The nanobody covered a largely helical surface of a UPF0033 domain-containing protein, where exposed hydrophobic side chains lay beside polar and charged ones.

Target sequence: MSDIQAAKILDLKGLPCPMPVVKMSQEIGSVNVGDIIEVHTTDPGSLSDFPAWAETSGNEVVDTEQGEFIKIFVKRNN

Starting nanobody: EVQLVESGGGLVQPGRSLTLSCAASGFTVSDHNMGWYRQAPGKQRELVAAIIFGARLYADSVKGRFTISRDNAKNSIYLQMNSLRPEDTALYYCARYDHYSFDGEENVWGQGTQVTVSS

Predicted complex (target, then binder):
Amino acid sequence: MSDIQAAKILDLKGLPCPMPVVKMSQEIGSVNVGDIIEVHTTDPGSLSDFPAWAETSGNEVVDTEQGEFIKIFVKRNN
Amino acid sequence: EVQLVESGGGLVQPGRSLTLSCAASGFTVSDHNMGWYRQAPGKQRELVAAIIFGARLYADSVKGRFTISRDNAKNSIYLQMNSLRPEDTALYYCARYDHYSFDGEENVWGQGTQVTVSS
């Protein structure tokens, strides 16, 4: 599952939702279109917040992994 | 000059509703991500609701009770607060997010409006 290469890792563990999406939205412009940001969270609400944000912003959640913390792989599409 | 002015706070009984308003000047609200925060005495400021690229997102503690909205003609955002509880008592702030400020230092903040929920 972790064969996705990320251009950046964003550590948002410990932040309550919806703060992880706020921080991601401020960071997404730092990578190129087509790049993936690997986001680390702990609030399970991030698993619903990130797809909602991706839908309205035109970006994409391409994978998630749940372990000691949550990994969300976000592809910048625009 | 960029300004945010909150209004609509007050003293209300539990179970009642309030609508908070945030009037913006010096910029167009539809061009920015916007949020509502609150801070109770002795507690850290917390994000309550945000509009992020059109997605309306909420803290778990207010889901189903609070609604954020935007009126572009009035250059304002609102927070509809229903079924208010004593733990909603706080100073409520409107914020405009800076696209490049990760820690919030470049956010624009209003002065806040007090909401007190008490019998």
């Amino acid at each position: 599952m972790s064969d996705i290469q990320a251009a950046k890792i964003l550590d948002l563990k410990g932040l309550p939702c919806p703060m992880p999406v706020v921080k991601m939205s401020q960071e997404i412009g730092s990578v190129n279109v087509g790049d993936i940001i690997e986001v680390h969270t702990t609030d399970p609400g991030s698993l619903s917040d990130f797809p909602a944000w991706a839908e309205t912003s035109g970006n994409e959640v391409v994978d998630t992994e749940q372990g000691e913390f949550i990994k969300i792989f976000v592809k910048r599409n625009n | 000059e960029v300004q945010l002015v909150e209004s609509g706070g007050g003293l209300v009984q539990p179970g009642r509703s309030l609508t908070l308003s945030c009037a913006a000047s010096g910029f167009t609200v539809s061009d920015h991500n916007m949020g509502w925060y609150r801070q109770a005495p002795g507690k850290q400021r917390e994000l309550v609701a945000a509009i992020i690229f059109g997605a309306r997102l909420y803290a778990d503690s207010v889901k189903g009770r609070f609604t954020i909205s935007r009126d572009n003609a009035k250059n304002s955002i609102y927070l509809q607060m229903n079924s208010l509880r004593p733990e909603d008592t706080a100073l409520y702030y409107c914020a405009r997010y800076d696209h490049y400020s990760f820690d919030g230092e470049e956010n624009v903040w209003g002065q806040g409006t007090q909401v007190t929920v008490s019998s």

All structures and binding effects described here were computed and would have to be confirmed by experiment. Residues are numbered sequentially along each chain, not by an antibody scheme.

In the starting model, the binder's framework residues Y37 and L47 covered target M19. CDR2 lay across target V21, V22, W53 and T56, while CDR3 reached target K23 and Q26. Each mutant was compared with the reference, the best design up to that point, beginning with the starting nanobody.

## Mutant 1: F102Y

F102Y in CDR3 was predicted to be tolerated but was not kept. The phenylalanine had rested against target L10, L12 and K23, with a backbone hydrogen bond to K23, whereas tyrosine only grazed target Q26 and E27. The contacts did not explain why this loss carried no apparent cost.

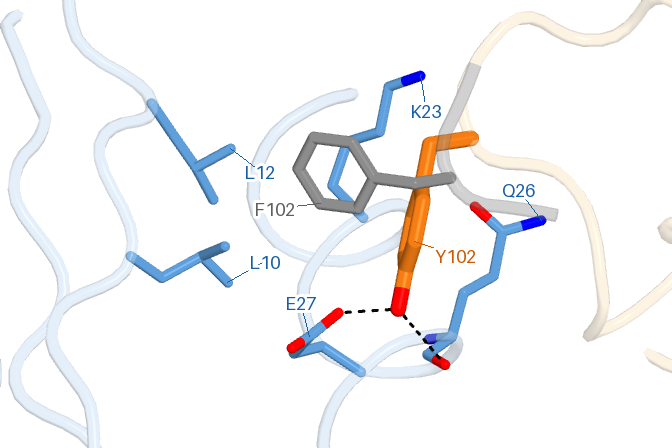
F102Y near target L10, L12, K23, Q26 and E27, with the old side chain in gray, the new one in orange and target residues in blue. Dashes in these pictures mark polar contacts in a single prediction; a bond that most other predictions lack is treated as absent in the text.

## Mutant 2: S101L

With S101L in CDR3, predicted binding was reduced. Serine had formed a backbone hydrogen bond to target Q26, and the leucine mutant could not be placed reliably. A larger, nonpolar side chain may fit poorly at this polar edge.

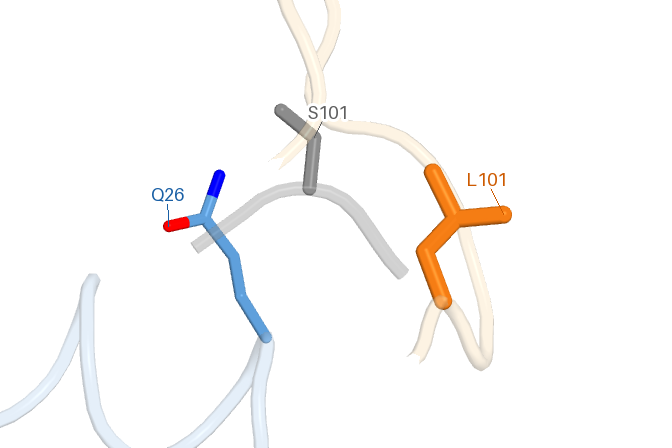
S101L near target Q26, with the old binder laid onto the new pose.

## Mutant 3: Y97F

The CDR3 mutation Y97F came out far ahead in the prediction, and this mutant became the reference. Both rings contacted target V22, so removing the hydroxyl probably suited a hydrophobic setting. Nearby, binder Y100 gained packing against target Q26 and binder S101 formed new hydrogen bonds with target Q26 and E27, although binder F102 lost contact with target L10.

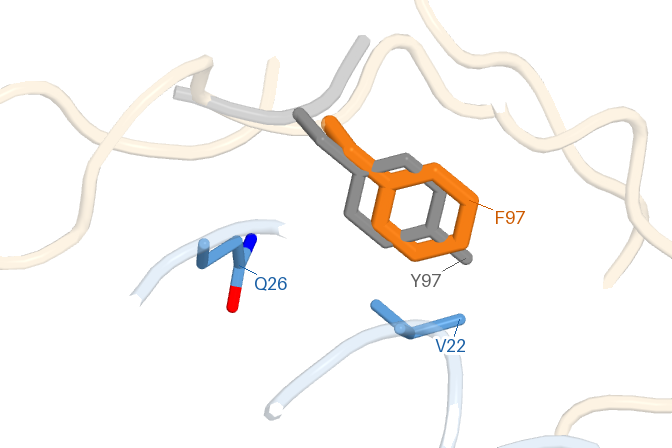
Y97F with target V22 and Q26.

## Mutant 4: H99D

H99D, also in CDR3, was predicted to be strongly damaging. Histidine had only brushed target S25 and Q26, and aspartate brushed Q26 alone. However, binder Y100 lost its packing against target Q26 and G29, and binder S101 changed its bonding to Q26, while binder F102 gained contact with target K23. The new charge may have acted indirectly by rearranging the loop.

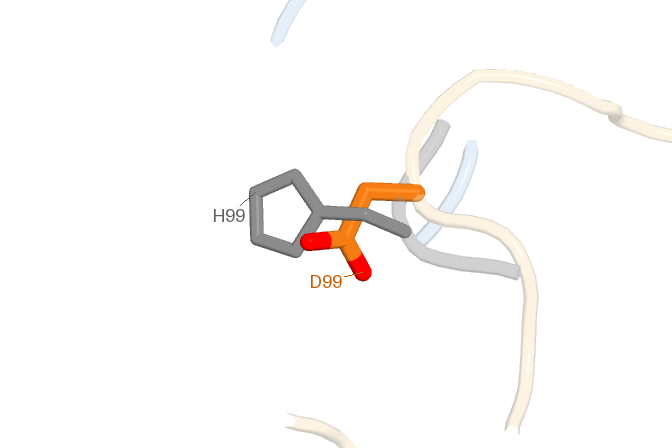
H99D, with no target residue close enough to be drawn.

## Mutant 5: F53Q

Predicted binding was improved by F53Q in CDR2, which was carried forward. Phenylalanine had lain against target S25, W53 and S57. Glutamine kept the S57 contact and a backbone hydrogen bond to target T56, and added a hydrogen bond to W53. Binder N33 also gained a hydrogen bond to target S25, perhaps because the ring's removal made room, while binder Y100 lost its packing against target Q26.

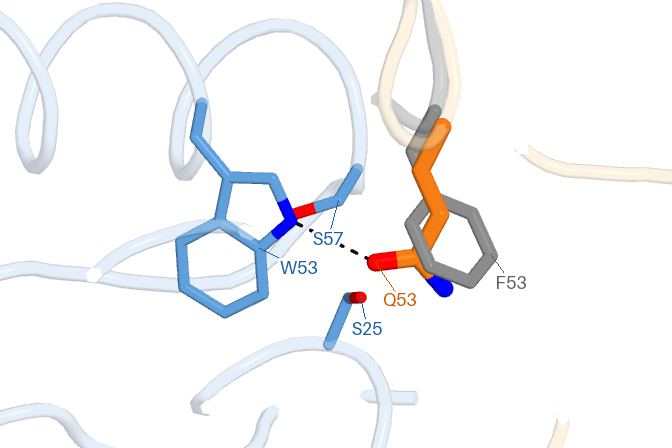
F53Q with target S25, W53 and S57.

## Mutant 6: A55G

A55G in CDR2 came out far behind in the prediction. Alanine had touched target W53 and T56 and made a backbone hydrogen bond to T56, but the glycine mutant had no dependable bound arrangement. Deleting the methyl group probably removed close packing and loosened the loop.

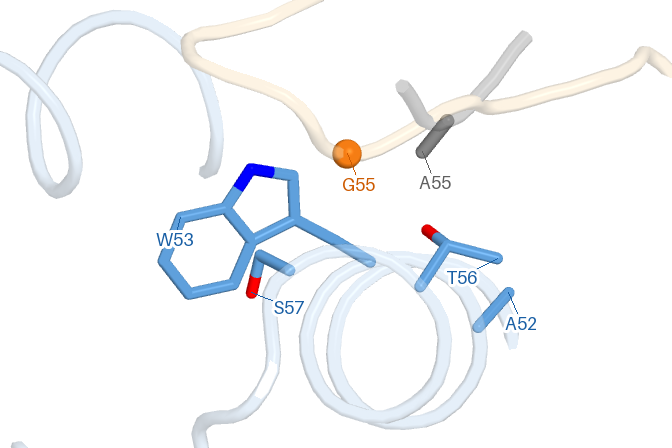
A55G with target A52, W53, T56 and S57.

## Mutant 7: G104E

G104E in CDR3 was predicted to be advantageous and joined the reference. Glycine had made no steady target contact, and glutamate only skimmed target M19. Elsewhere, binder S101 gained a backbone hydrogen bond to target Q26, while binder F102 recovered its contact with target L10 and its backbone bond to target K23. Replacing a flexible glycine may have steadied the loop.

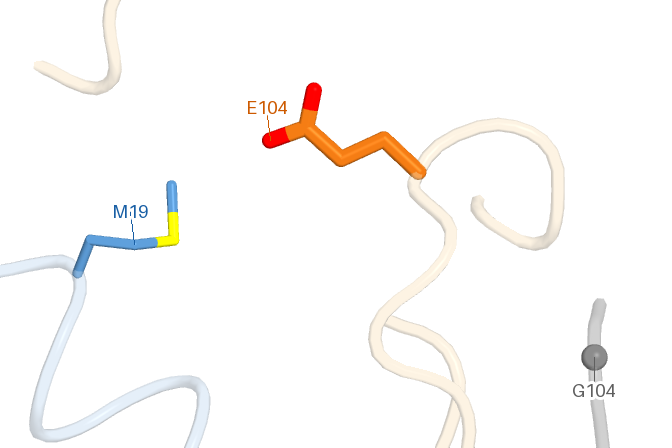
G104E near target M19, with the old binder laid onto the new pose.

## Mutant 8: Q53I

Q53I in CDR2 sharply reduced predicted binding. Glutamine had hydrogen-bonded to target W53 and T56, whereas the isoleucine mutant could not be positioned with confidence. Isoleucine branches next to the backbone, a shape that this site may not accommodate.

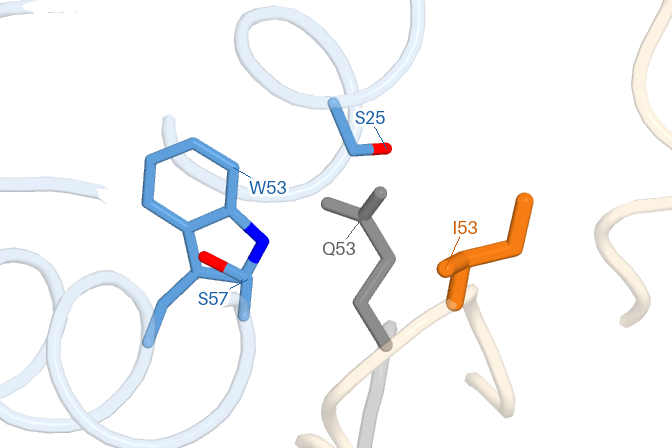
Q53I with target S25, W53 and S57.

## Mutant 9: G54I

The neighboring mutation G54I was predicted to be highly damaging. Isoleucine pressed against target T56, which glycine had scarcely reached, but binder Q53 lost its hydrogen bonds to target W53 and T56, and binder A55 lost contact with W53. The added side chain probably distorted CDR2.

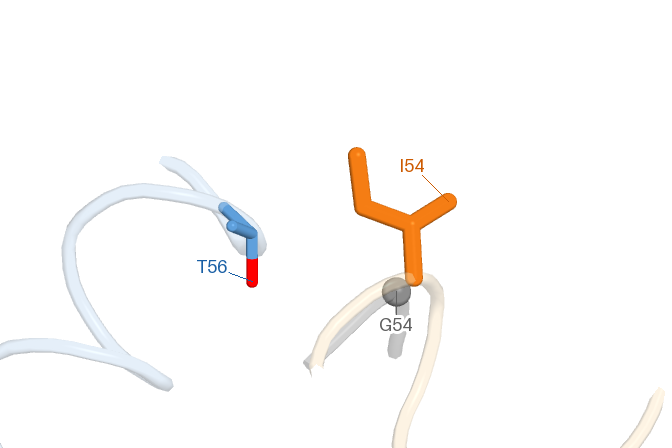
G54I with target T56.

## Mutant 10: F102Y

Made again on the updated reference, F102Y came out behind in the prediction. Tyrosine kept the contacts with target K23 and Q26 but lost those with target L10 and E27. Its hydroxyl may be unwelcome beside leucine, although mutant 1 also lost L10 without penalty, so the cost appeared to depend on the surrounding sequence.

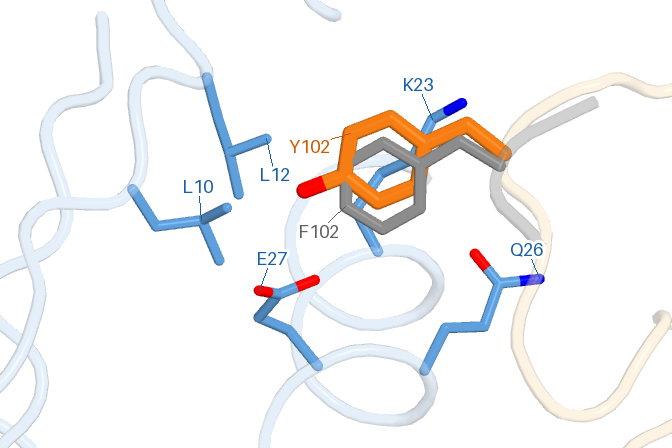
F102Y with target L10, L12, K23, Q26 and E27.

## Mutant 11: I52Y

Predicted binding was greatly reduced by I52Y in CDR2. Isoleucine had nestled against target V21, V22 and W53, and no reliable placement emerged with tyrosine. The long, polar-tipped ring was probably a poor fit for this hydrophobic patch.

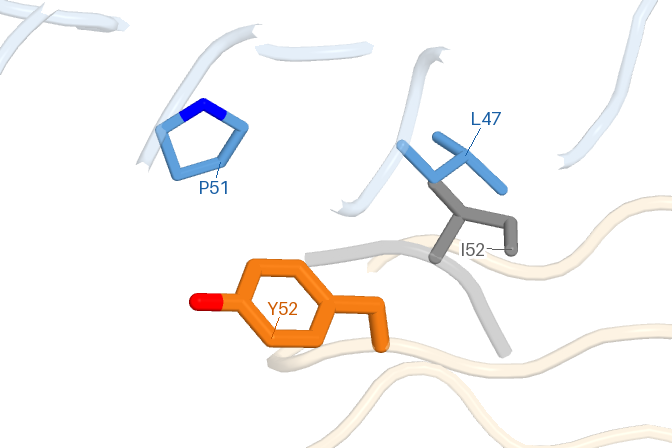
I52Y near target L47 and P51, with the old binder laid onto the new pose.

## Mutant 12: Q53F

The CDR2 reversion Q53F was predicted to be damaging. The ring again lay against target S25, while the hydrogen bond to target W53 and the one between binder N33 and S25 both disappeared. This mirrored mutant 5 and suggested that the ring obstructed a polar site.

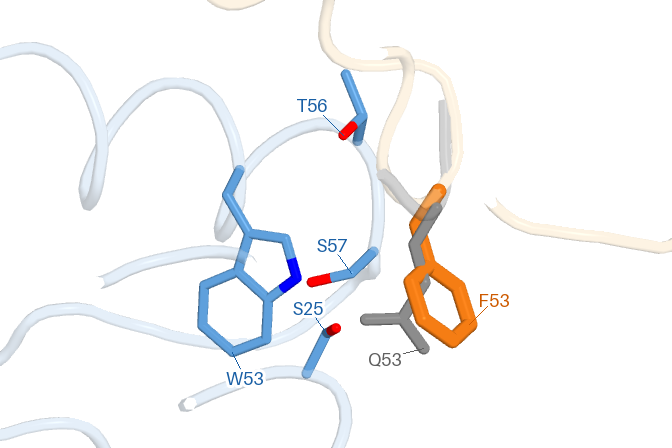
Q53F with target S25, W53, T56 and S57.

## Mutant 13: G54Y

G54Y in CDR2 fell far behind the reference in the prediction. Tyrosine replaced a glancing contact with target T56 by a backbone hydrogen bond and touched target S57, and binder K63 gained a salt bridge with target D49. However, binder I52 lost target V21 and W53, and binder N33 lost its bond to target S25. As with G54I, bulk here seemed to displace more valuable contacts.

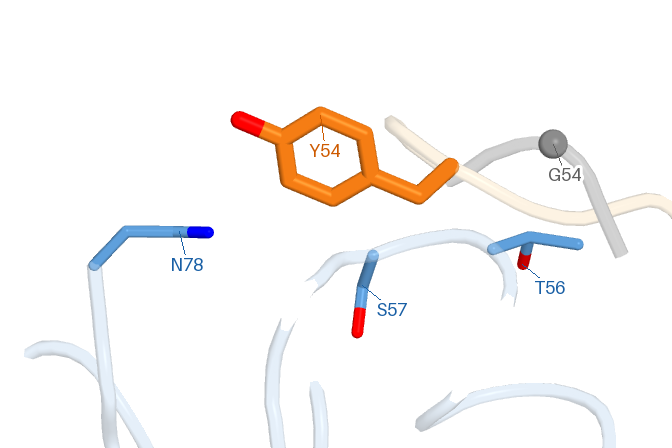
G54Y with target T56, S57 and N78.

## Mutant 14: I52L

I52L in CDR2 was predicted to be severely damaging. Leucine touched the same target residues as isoleucine, V21, V22 and W53, so the contacts offered no explanation. Together with I52Y, the result suggested that the patch required a particular shape as well as hydrophobicity.

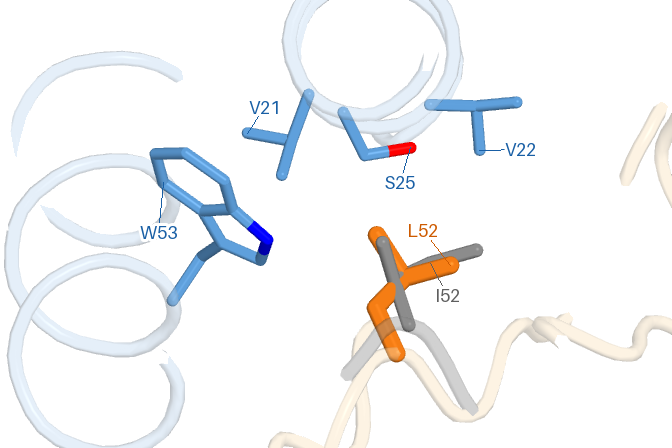
I52L with target V21, V22, S25 and W53.

## Mutant 15: Q53M

Q53M in CDR2 left predicted binding essentially unchanged, and the reference kept glutamine. Methionine retained the backbone bond to target T56 and lay against target S25, W53 and S57 without hydrogen-bonding to W53. That bond therefore seemed dispensable when a flexible side chain filled the space.

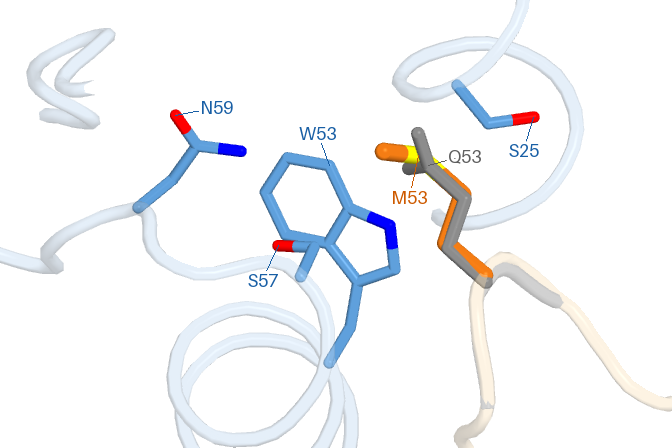
Q53M with target S25, W53, S57 and N59.

## Mutant 16: Q53S

At the same position, Q53S was predicted to be tolerated and was not adopted. Serine reproduced glutamine's hydrogen bonds to target W53 and T56 and its contact with target S57. Side-chain length apparently mattered less than avoiding a ring or a branch near the backbone.

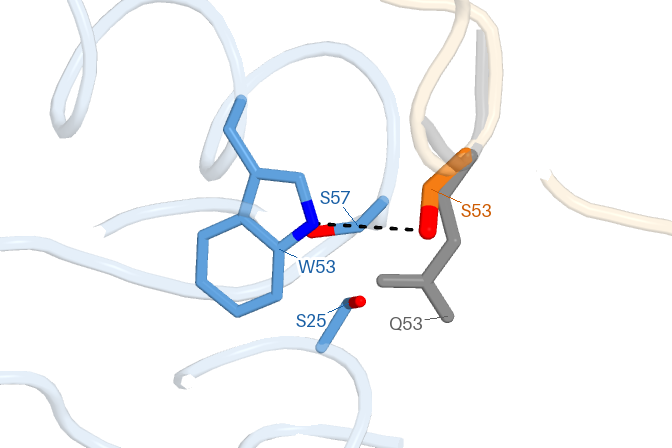
Q53S with target S25, W53 and S57.

## Mutant 17: Y100H

Y100H in CDR3 came out about level in the prediction, leaving the reference as it was. Both rings made only marginal contact with target Q26, consistent with a peripheral role for this side chain.

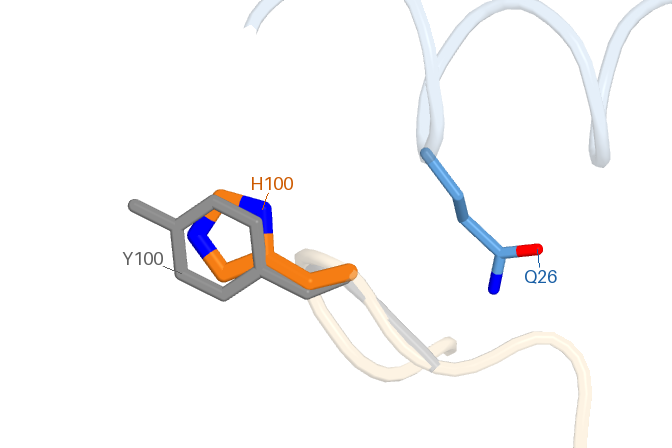
Y100H with target Q26.

## The final design

The best design combined F53Q, Y97F and G104E. Its predicted binding was greatly improved over the start, and its interface was modelled with confidence.

Final nanobody: EVQLVESGGGLVQPGRSLTLSCAASGFTVSDHNMGWYRQAPGKQRELVAAIIQGARLYADSVKGRFTISRDNAKNSIYLQMNSLRPEDTALYYCARFDHYSFDEEENVWGQGTQVTVSS

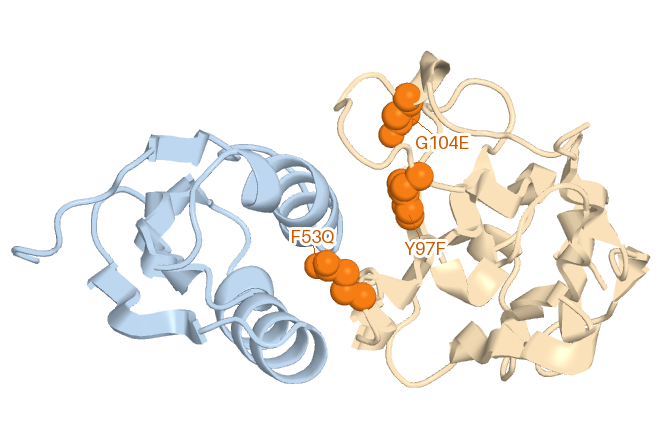
The final complex, with the target in pale blue, the binder in pale orange and the side chains that differ from the start as orange spheres.

## What the predictions favored

The predictions favored closely fitting nonpolar side chains over the target's hydrophobic patch: isoleucine at binder position 52 against target V21, V22 and W53, alanine at 55 against W53, and phenylalanine at 97 against V22. Binder Y37, L47 and L57 extended this cover over target P18 and M19 but were not varied. In the final background, phenylalanine was also preferred at binder position 102, beside target L10 and K23.

Around the patch, the favored designs made backbone hydrogen bonds to target K23, Q26 and T56. Within the binder, glutamine, methionine or serine suited position 53, glycine suited 54, serine suited 101, and glutamate was preferred to glycine at 104. The predictions argued against leucine or tyrosine at 52, phenylalanine or isoleucine at 53, bulk at 54, glycine at 55, aspartate at 99 and leucine at 101.